The starting design was an antibody Fv, made of a heavy and a light variable domain, modelled against acyl carrier protein.

Target sequence: MEELLEILEEINPDVDYSTCTTLIDDHLLDSFAILSLVSEIGDTFDVQIAPGDMIAKNFNSAEAIWAMIQRLEEEG

Starting design: VH: EVTLKESGPALVKPTQTLTLTCTFSGFSLSTSDVGVGWIRQPPGKALEWLANIDWDDDKSYNPSLKNRLTISKDTSKNQVVLTMTNMDPVDTATYYCARLVKHVIDVWGQGTMVTVSS VL: DIQMTQSPSSLSASVGDRVTITCLASEDIIDFLAWYQQKPGKAPKLLIYAASSLESGVPSRFSGSGSGTDYTLTISSLQPEDFATYYCQQYNPGSITFGGGTKVEIK

The two are predicted to dock like this:
Amino acid sequence: MEELLEILEEINPDVDYSTCTTLIDDHLLDSFAILSLVSEIGDTFDVQIAPGDMIAKNFNSAEAIWAMIQRLEEEG
Amino acid sequence: EVTLKESGPALVKPTQTLTLTCTFSGFSLSTSDVGVGWIRQPPGKALEWLANIDWDDDKSYNPSLKNRLTISKDTSKNQVVLTMTNMDPVDTATYYCARLVKHVIDVWGQGTMVTVSS
Amino acid sequence: DIQMTQSPSSLSASVGDRVTITCLASEDIIDFLAWYQQKPGKAPKLLIYAASSLESGVPSRFSGSGSGTDYTLTISSLQPEDFATYYCQQYNPGSITFGGGTKVEIK
């Protein structure tokens, strides 16, 4: 979780990730930011994010992203 | 100035294999997050994506055409090559190559018309 | 496979009109959307990327909006040089799909 928050802060430091649930819906992460995030997550947590995981439900909050990472780690 | 130019035969017979070469200048495929793709457009019809190849040799293909397409690159020559097997008259189109930067197509070649006819 | 449904297929408008073109994706594409302008006999030209980001050199009368599956290109004040066909294109990782195009005719 702390490692995920460090990645998110590098991408957009102007967001309060403890409260935000609209990262995608409010365009706080654009397509370039999402691609960077996916790459960093893959490297940091040794998981493979599939095209089917690339949906707003999985990326709208830090909690949603973390839940996706934990699911992918369990599947690996 | 970034440019891409398509070259290959203007006329191909049905069942033959089409080979198209994209020669580009003003950028290199050794640059991170840069790629080259192929798109075609039948006369009077919509654009159809064919294939991409990225700087790290990652390749992607249109699933409906995947078994007919092969994309490759020669970074030292600034070239990307597309082959398409078993050509049919419905494949008559203008074929474009284009640069991708971070998955966005930002520069297109002028296109080359390929006619498939007996 | 992500389908892009673009509407209308054609429209006719006067100089100065506000023009809106829509694109519907069959699945959430999370702003992985571009808009292109193509004039007769020419290659397409990038207008908008990341759903709403204006490409360098594109006039500010062009704007993109929307999210999820619903996206819109707006021309705020149509100019004579805007006669063209417009395409949306998704680039969610793994594939590229174009919309069917919208032909804009100027009276």

Structures and binding outcomes alike were predictions from a modelled interface, not measurements. Residues are numbered sequentially along each chain.

The light chain supplied most of the interface. In CDR-L1, light Ile30 lay against target Ile24, Ile34, Met54, Ile55 and Ala56, and light Phe32 covered target Ser31, Ile34, Leu35 and Met54. Light Pro93 also touched target Met54. Around this largely hydrophobic patch, hydrogen bonds linked light Asp28 to the backbone of target Ala56, light Asp31 to target His27, and light Tyr91 to target Ser31. Heavy Lys102, heavy Val104 and light Tyr49 gathered around target Phe32, while heavy His103 met target Leu35.

Each candidate was built from and compared with the baseline, the best design up to that point.

## Candidate 1: heavy His103Ala/light Asp31Gly

Heavy His103 in CDR-H3 had rested on target Leu35, and light Asp31 had hydrogen-bonded to target His27. With both shortened, the modelled interface improved, and this became the baseline. Alanine only grazed Leu35, and glycine made no lasting contact. No new interaction explained the gain, and neither substitution could be credited alone.

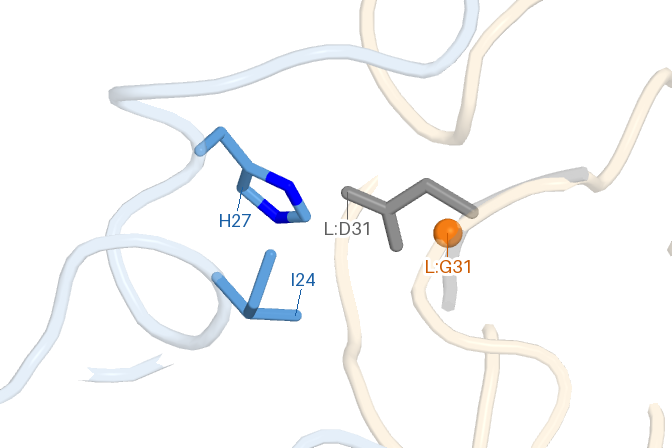
Light Asp31Gly, with the old side chain in gray, the new residue in orange, and target Ile24 and His27 in blue. In every panel, a dashed line is a polar contact in that particular model; the description keeps to bonds found in a majority of the models.

## Candidate 2: light Asp28Tyr

Light Asp28 had touched target Ile55 and hydrogen-bonded to the backbone of target Ala56. Tyrosine ranked far worse. The variant could not be placed reliably, but a bulky ring would probably struggle to reproduce a short carboxylate's bond to the backbone.

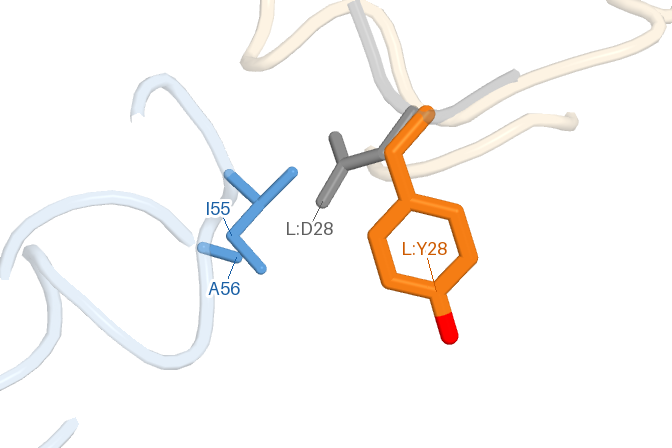
Light Asp28Tyr, overlaid on the earlier design's pose, with target Ile55 and Ala56.

## Candidate 3: light Ile29Thr

Although it sat in CDR-L1, light Ile29 had made no consistent contact with the target. The modelled interaction was essentially unchanged, and the baseline stayed. Threonine made no lasting contact either. Neighbouring light Ile30 now reached target Phe59, showing that an added contact need not improve a design.

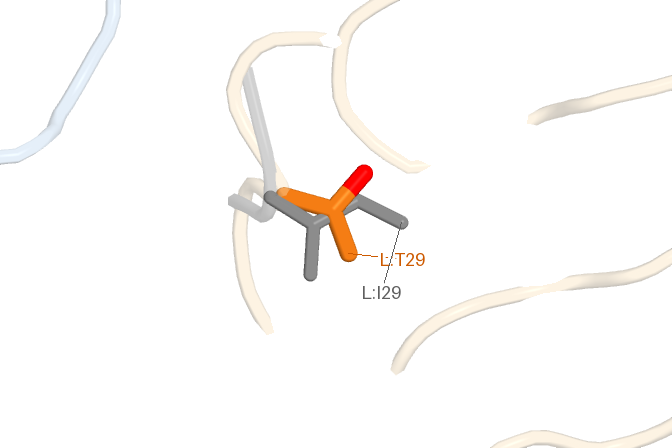
Light Ile29Thr, with no target residue close enough to draw.

## Candidate 4: heavy Asp58Glu/heavy Ala103Thr

Heavy Asp58 in CDR-H2 had no regular partner on the target, and heavy Ala103 only brushed target Leu35. The pair ranked worse and was dropped. Neither new side chain had a dependable position. A branched threonine may have suited CDR-H3 less well than alanine, but its effect could not be separated from the glutamate's.

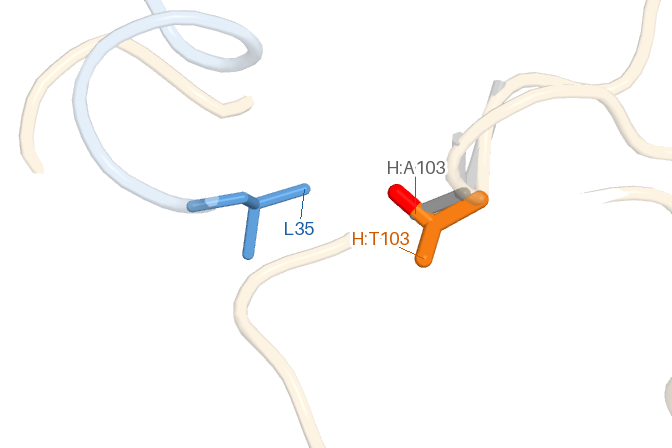
Heavy Ala103Thr beside target Leu35.

## Candidate 5: heavy Lys102His/light Ile30Phe

Heavy Lys102 had lain against target Phe32, and light Ile30 against target Ile24, Ile34, Met54, Ile55 and Ala56. Putting rings at both positions was predicted to destabilize the complex greatly, so the baseline held. The resulting geometry was uncertain. Phenylalanine may have been too large for the isoleucine's site, or histidine a poor stand-in for lysine's long, flexible hydrocarbon stem.

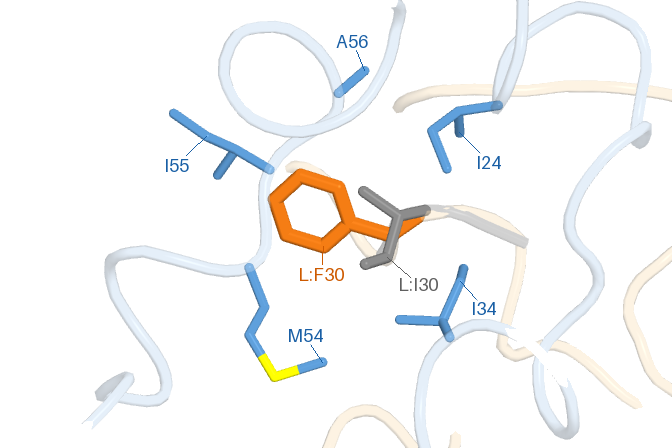
Light Ile30Phe, overlaid on the earlier pose, with target Ile24, Ile34, Met54, Ile55 and Ala56.

## Candidate 6: heavy Lys102Tyr/light Phe32Thr

Heavy Lys102 had flanked target Phe32, while light Phe32 had spanned target Ser31, Ile34, Leu35 and Met54. The modelled interface deteriorated sharply, and the pair was discarded. No trustworthy arrangement emerged. Threonine probably could not cover the surface that the aromatic ring had buried, although the tyrosine may also have contributed.

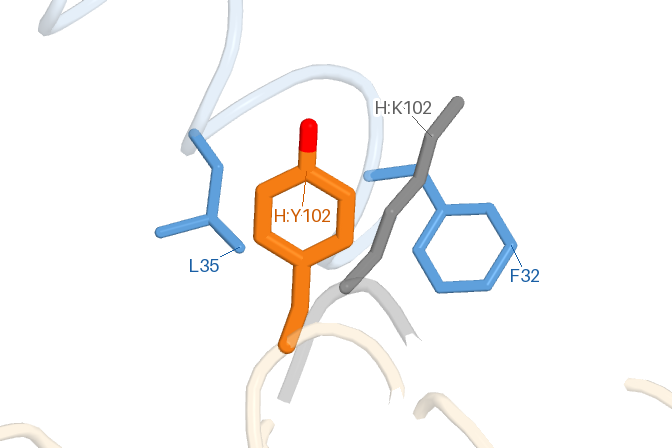
Heavy Lys102Tyr, overlaid on the earlier pose, with target Phe32 and Leu35.

## Candidate 7: heavy Val104Thr/light Ser53Gly

Heavy Val104 had pressed against target Phe32, whereas light Ser53 in CDR-L2 had no stable contact. This candidate ranked far worse and was not kept. Its placement was unresolved, leaving at least two possible explanations. Threonine resembles valine in shape but may have put a hydroxyl against a nonpolar ring, and glycine may have loosened CDR-L2.

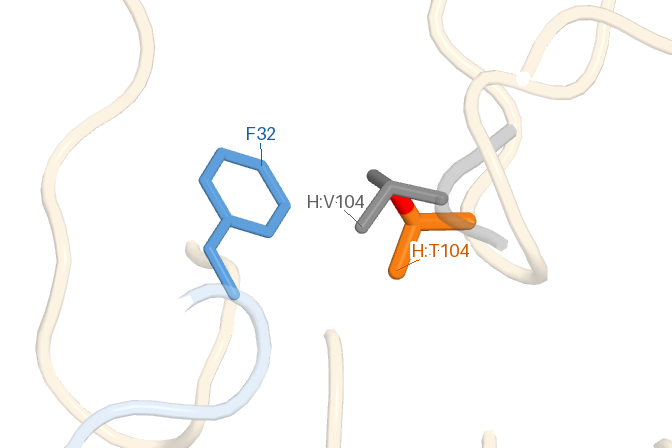
Heavy Val104Thr, overlaid on the earlier pose, with target Phe32.

## Candidate 8: light Ile30Leu/light Asn92Phe

Light Ile30 had occupied the hydrophobic patch that included target Ile34, and light Asn92 in CDR-L3 had just reached target Met54. The modelled interaction got weaker, leaving the baseline in place.

Leucine lost target Ile34 but kept the isoleucine's other partners. Phenylalanine lay against target Pro51 and Met54, while light Asp28 lost its contact with target Ile55. The added aromatic surface may have come at the cost of a poorer fit along CDR-L1, though either substitution could have been responsible.

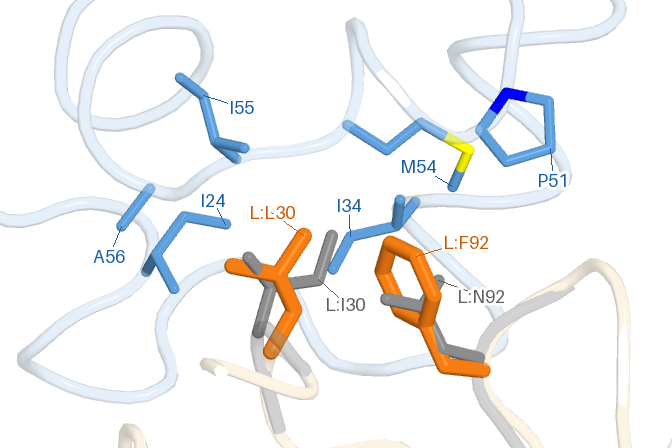
Light Ile30Leu/light Asn92Phe with target Ile24, Ile34, Pro51, Met54, Ile55 and Ala56.

## Candidate 9: heavy Ser32Asp/heavy Asp56Asn

Neither heavy Ser32 in CDR-H1 nor heavy Asp56 in CDR-H2 had engaged the target consistently. Together, the substitutions were predicted to stabilize the complex, and they joined those of candidate 1 in the baseline. The new residues also lacked regular partners, so contacts did not explain the result. Moving a negative charge between loops might have altered their shape or their longer-range electrostatics.

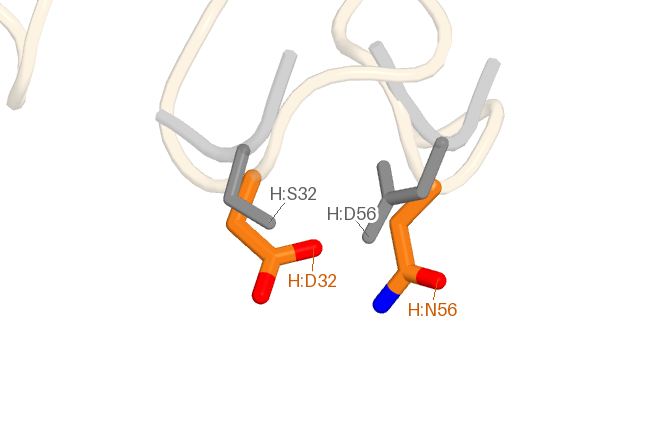
Heavy Ser32Asp/heavy Asp56Asn, with no target residue close enough to draw.

## Candidate 10: heavy Asp58Lys/light Gly31Asp

Heavy Asp58 still had no lasting contact, and in this baseline light Gly31 skimmed target Ser31. The modelled interface deteriorated, and neither substitution was retained.

The restored aspartate regained its hydrogen bond to target His27. As in candidate 1, the design with glycine outranked the one with aspartate, although a second substitution clouded both comparisons. Partly burying a carboxylate against this acidic target may have cost more than the bond returned.

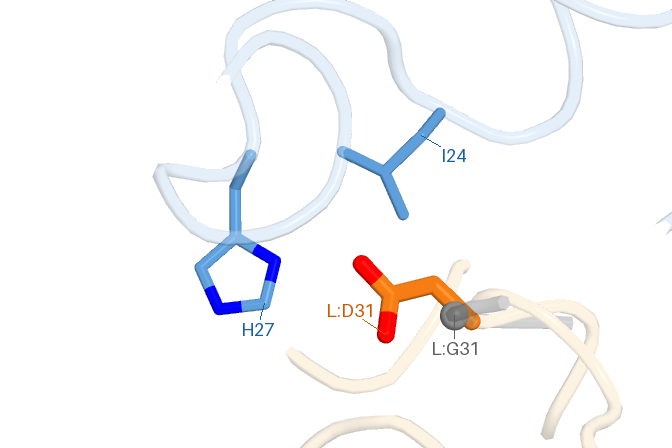
Light Gly31Asp with target Ile24 and His27.

## Candidate 11: light Tyr91Phe

Light Tyr91 in CDR-L3 had both leaned on and hydrogen-bonded to target Ser31. Removing only its hydroxyl made the modelled interaction much weaker, so tyrosine stayed. The variant had no reliable placement, but because phenylalanine retains the ring, loss of the hydrogen bond was the likeliest cause.

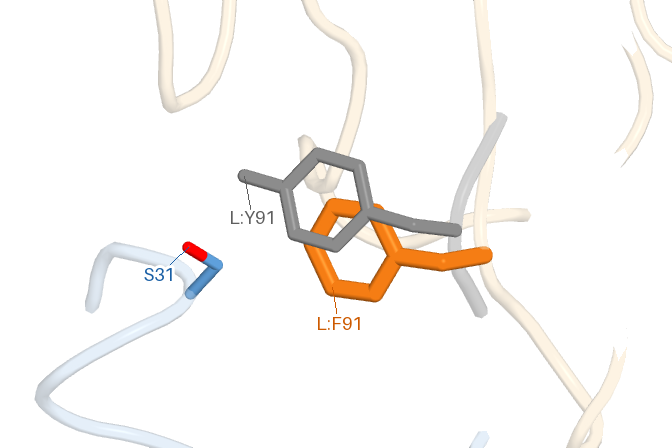
Light Tyr91Phe, overlaid on the earlier pose, with target Ser31.

## Candidate 12: light Ile29Asp

Light Ile29 had remained without a regular target partner. Aspartate there ranked far worse and was rejected, with its contacts left uncertain. This position often faces inward and supports CDR-L1. Such a role would explain why threonine, neutral and branched like isoleucine, was tolerated while a charged residue was not.

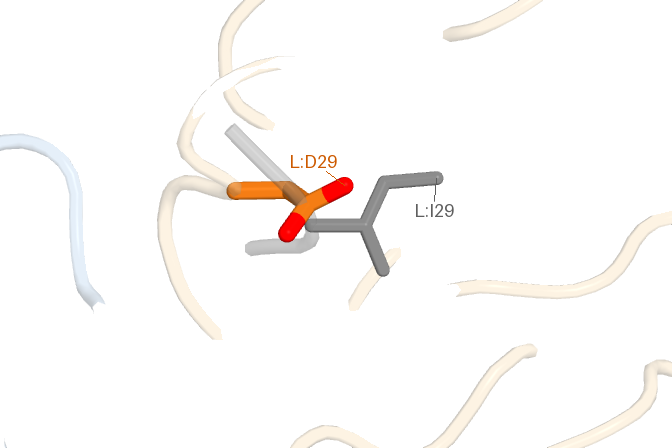
Light Ile29Asp, with no target residue close enough to draw.

## Candidate 13: light Asp28Asn

In the baseline, light Asp28 hydrogen-bonded to the backbone of target Ala56. Exchanging its carboxylate for an amide was predicted to destabilize the complex severely, and aspartate was kept. The new geometry could not be established. Since asparagine is about the same size as aspartate, bulk alone could not explain both this result and the tyrosine's. The site probably favored a charged hydrogen-bond acceptor.

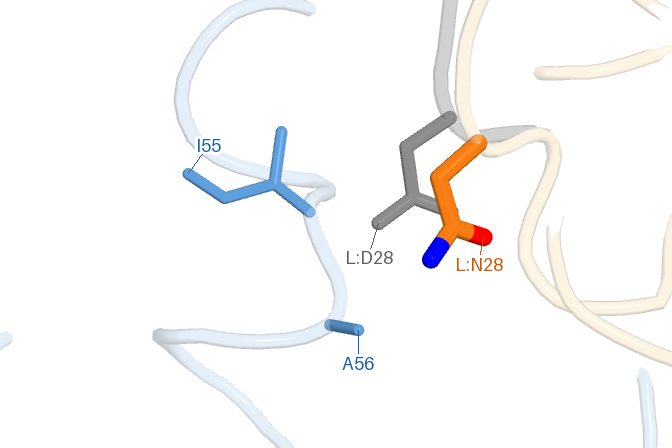
Light Asp28Asn with target Ile55 and Ala56.

## Candidate 14: light Phe32Pro/light Tyr49Val

Light Phe32 had covered target Ser31, Ile34, Leu35 and Met54, and light Tyr49, a framework residue, had met target Phe32. The modelled interface deteriorated greatly, and the baseline stood. No dependable structure showed why, but two contacting rings had been removed at once, and proline may also have distorted CDR-L1.

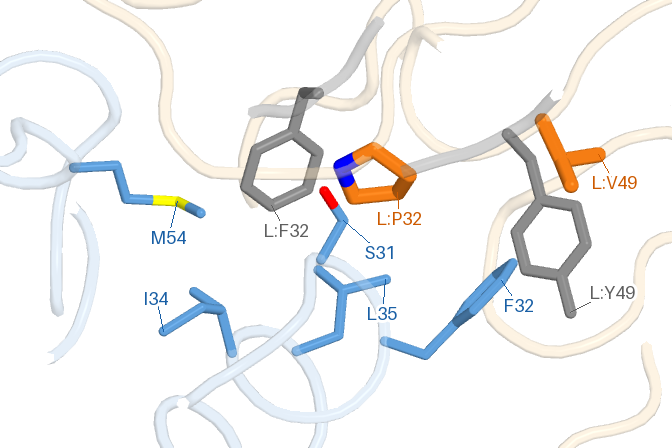
Light Phe32Pro/light Tyr49Val with target Ser31, Phe32, Ile34, Leu35 and Met54.

## Candidate 15: light Gly31Asn

Light Gly31 had made only glancing contact with target Ser31. With asparagine, the modelled interaction got much stronger, and the candidate became the baseline.

Light Asn31 lay against target His27 and hydrogen-bonded both to it and to the backbone of target Ile24. Light Ser52 also gained a hydrogen bond to target His27, and light Ile30 reached target Phe59. The amide probably offered what both earlier residues lacked. Glycine has no side chain to bond with, and aspartate's carboxylate only accepts hydrogen bonds, whereas asparagine can also donate to a backbone carbonyl and adds no negative charge.

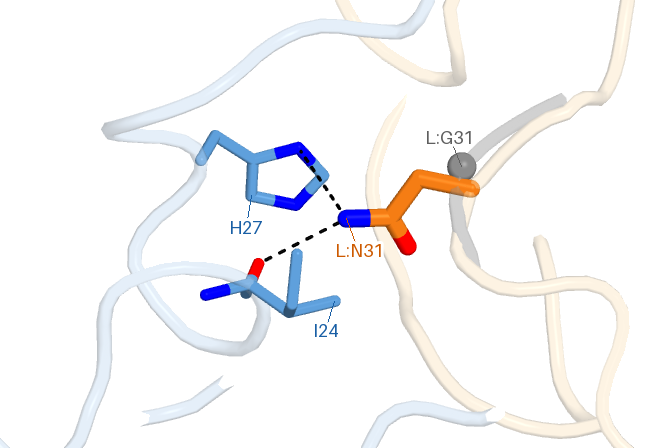
Light Gly31Asn with target Ile24 and His27.

## Candidate 16: light Tyr49Val

Light Tyr49, which had rested against target Phe32, was now replaced on its own. The candidate ranked far worse and was set aside. Valine scarcely reached the target ring, suggesting that the position needed tyrosine's length and broad aromatic face. This loss may also have contributed to the result of candidate 14.

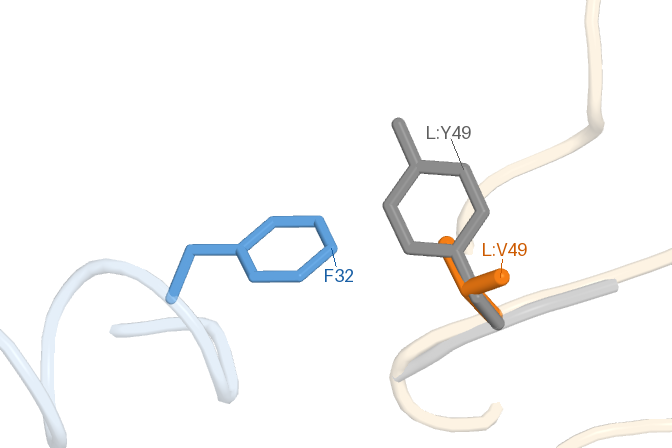
Light Tyr49Val beside target Phe32.

## The final design

Candidate 15 was the best overall and ranked far better than the start. Relative to the starting sequence, it carried heavy Ser32Asp/heavy Asp56Asn/heavy His103Ala/light Asp31Asn.

Final design: VH: EVTLKESGPALVKPTQTLTLTCTFSGFSLSTDDVGVGWIRQPPGKALEWLANIDWNDDKSYNPSLKNRLTISKDTSKNQVVLTMTNMDPVDTATYYCARLVKAVIDVWGQGTMVTVSS VL: DIQMTQSPSSLSASVGDRVTITCLASEDIINFLAWYQQKPGKAPKLLIYAASSLESGVPSRFSGSGSGTDYTLTISSLQPEDFATYYCQQYNPGSITFGGGTKVEIK

Its interface was predicted with confidence and kept most of the original contacts. Target His27 was now held by light Asn31, light Ser52 and the backbone of light Gly66. Light Ala50 lay against target Asp30 and Ser31, and light Asn92 hydrogen-bonded to the backbone of target Met54.

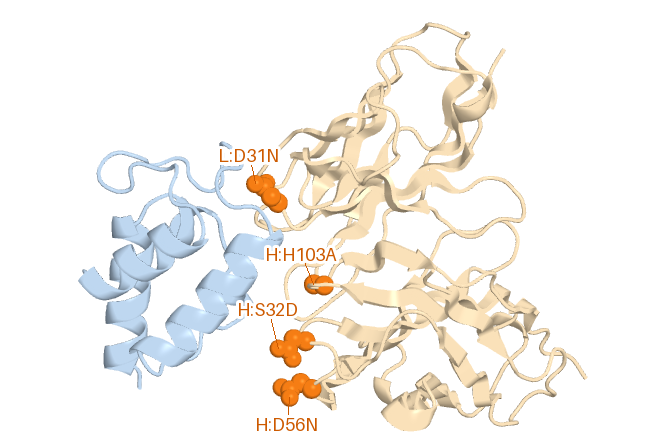
The whole final complex, with the target in pale blue, the binder in pale orange and the side chains that differ from the start as orange spheres.

## What the target wanted

The predictions favored close hydrophobic packing bordered by specific hydrogen bonds, mostly from the light chain. Single substitutions gave the clearest preferences: a carboxylate at light 28 for the backbone of target Ala56, a neutral amide at light 31 for target Ile24 and His27, a large aromatic side chain at light 49 for target Phe32, and a tyrosine hydroxyl at light 91 for target Ser31.

Paired substitutions gave less certain support for keeping light Ile30 and light Phe32 on the patch around target Met54, keeping heavy Lys102 and heavy Val104 against target Phe32, and using a small residue at heavy 103. The predictions argued against an acidic residue at light 29, shrinking the contacting aromatics and, more tentatively, adding bulk at light 30. They also discouraged treating similar side chains as interchangeable at the polar contacts, where losing just a hydroxyl or a charge could greatly weaken the modelled interaction.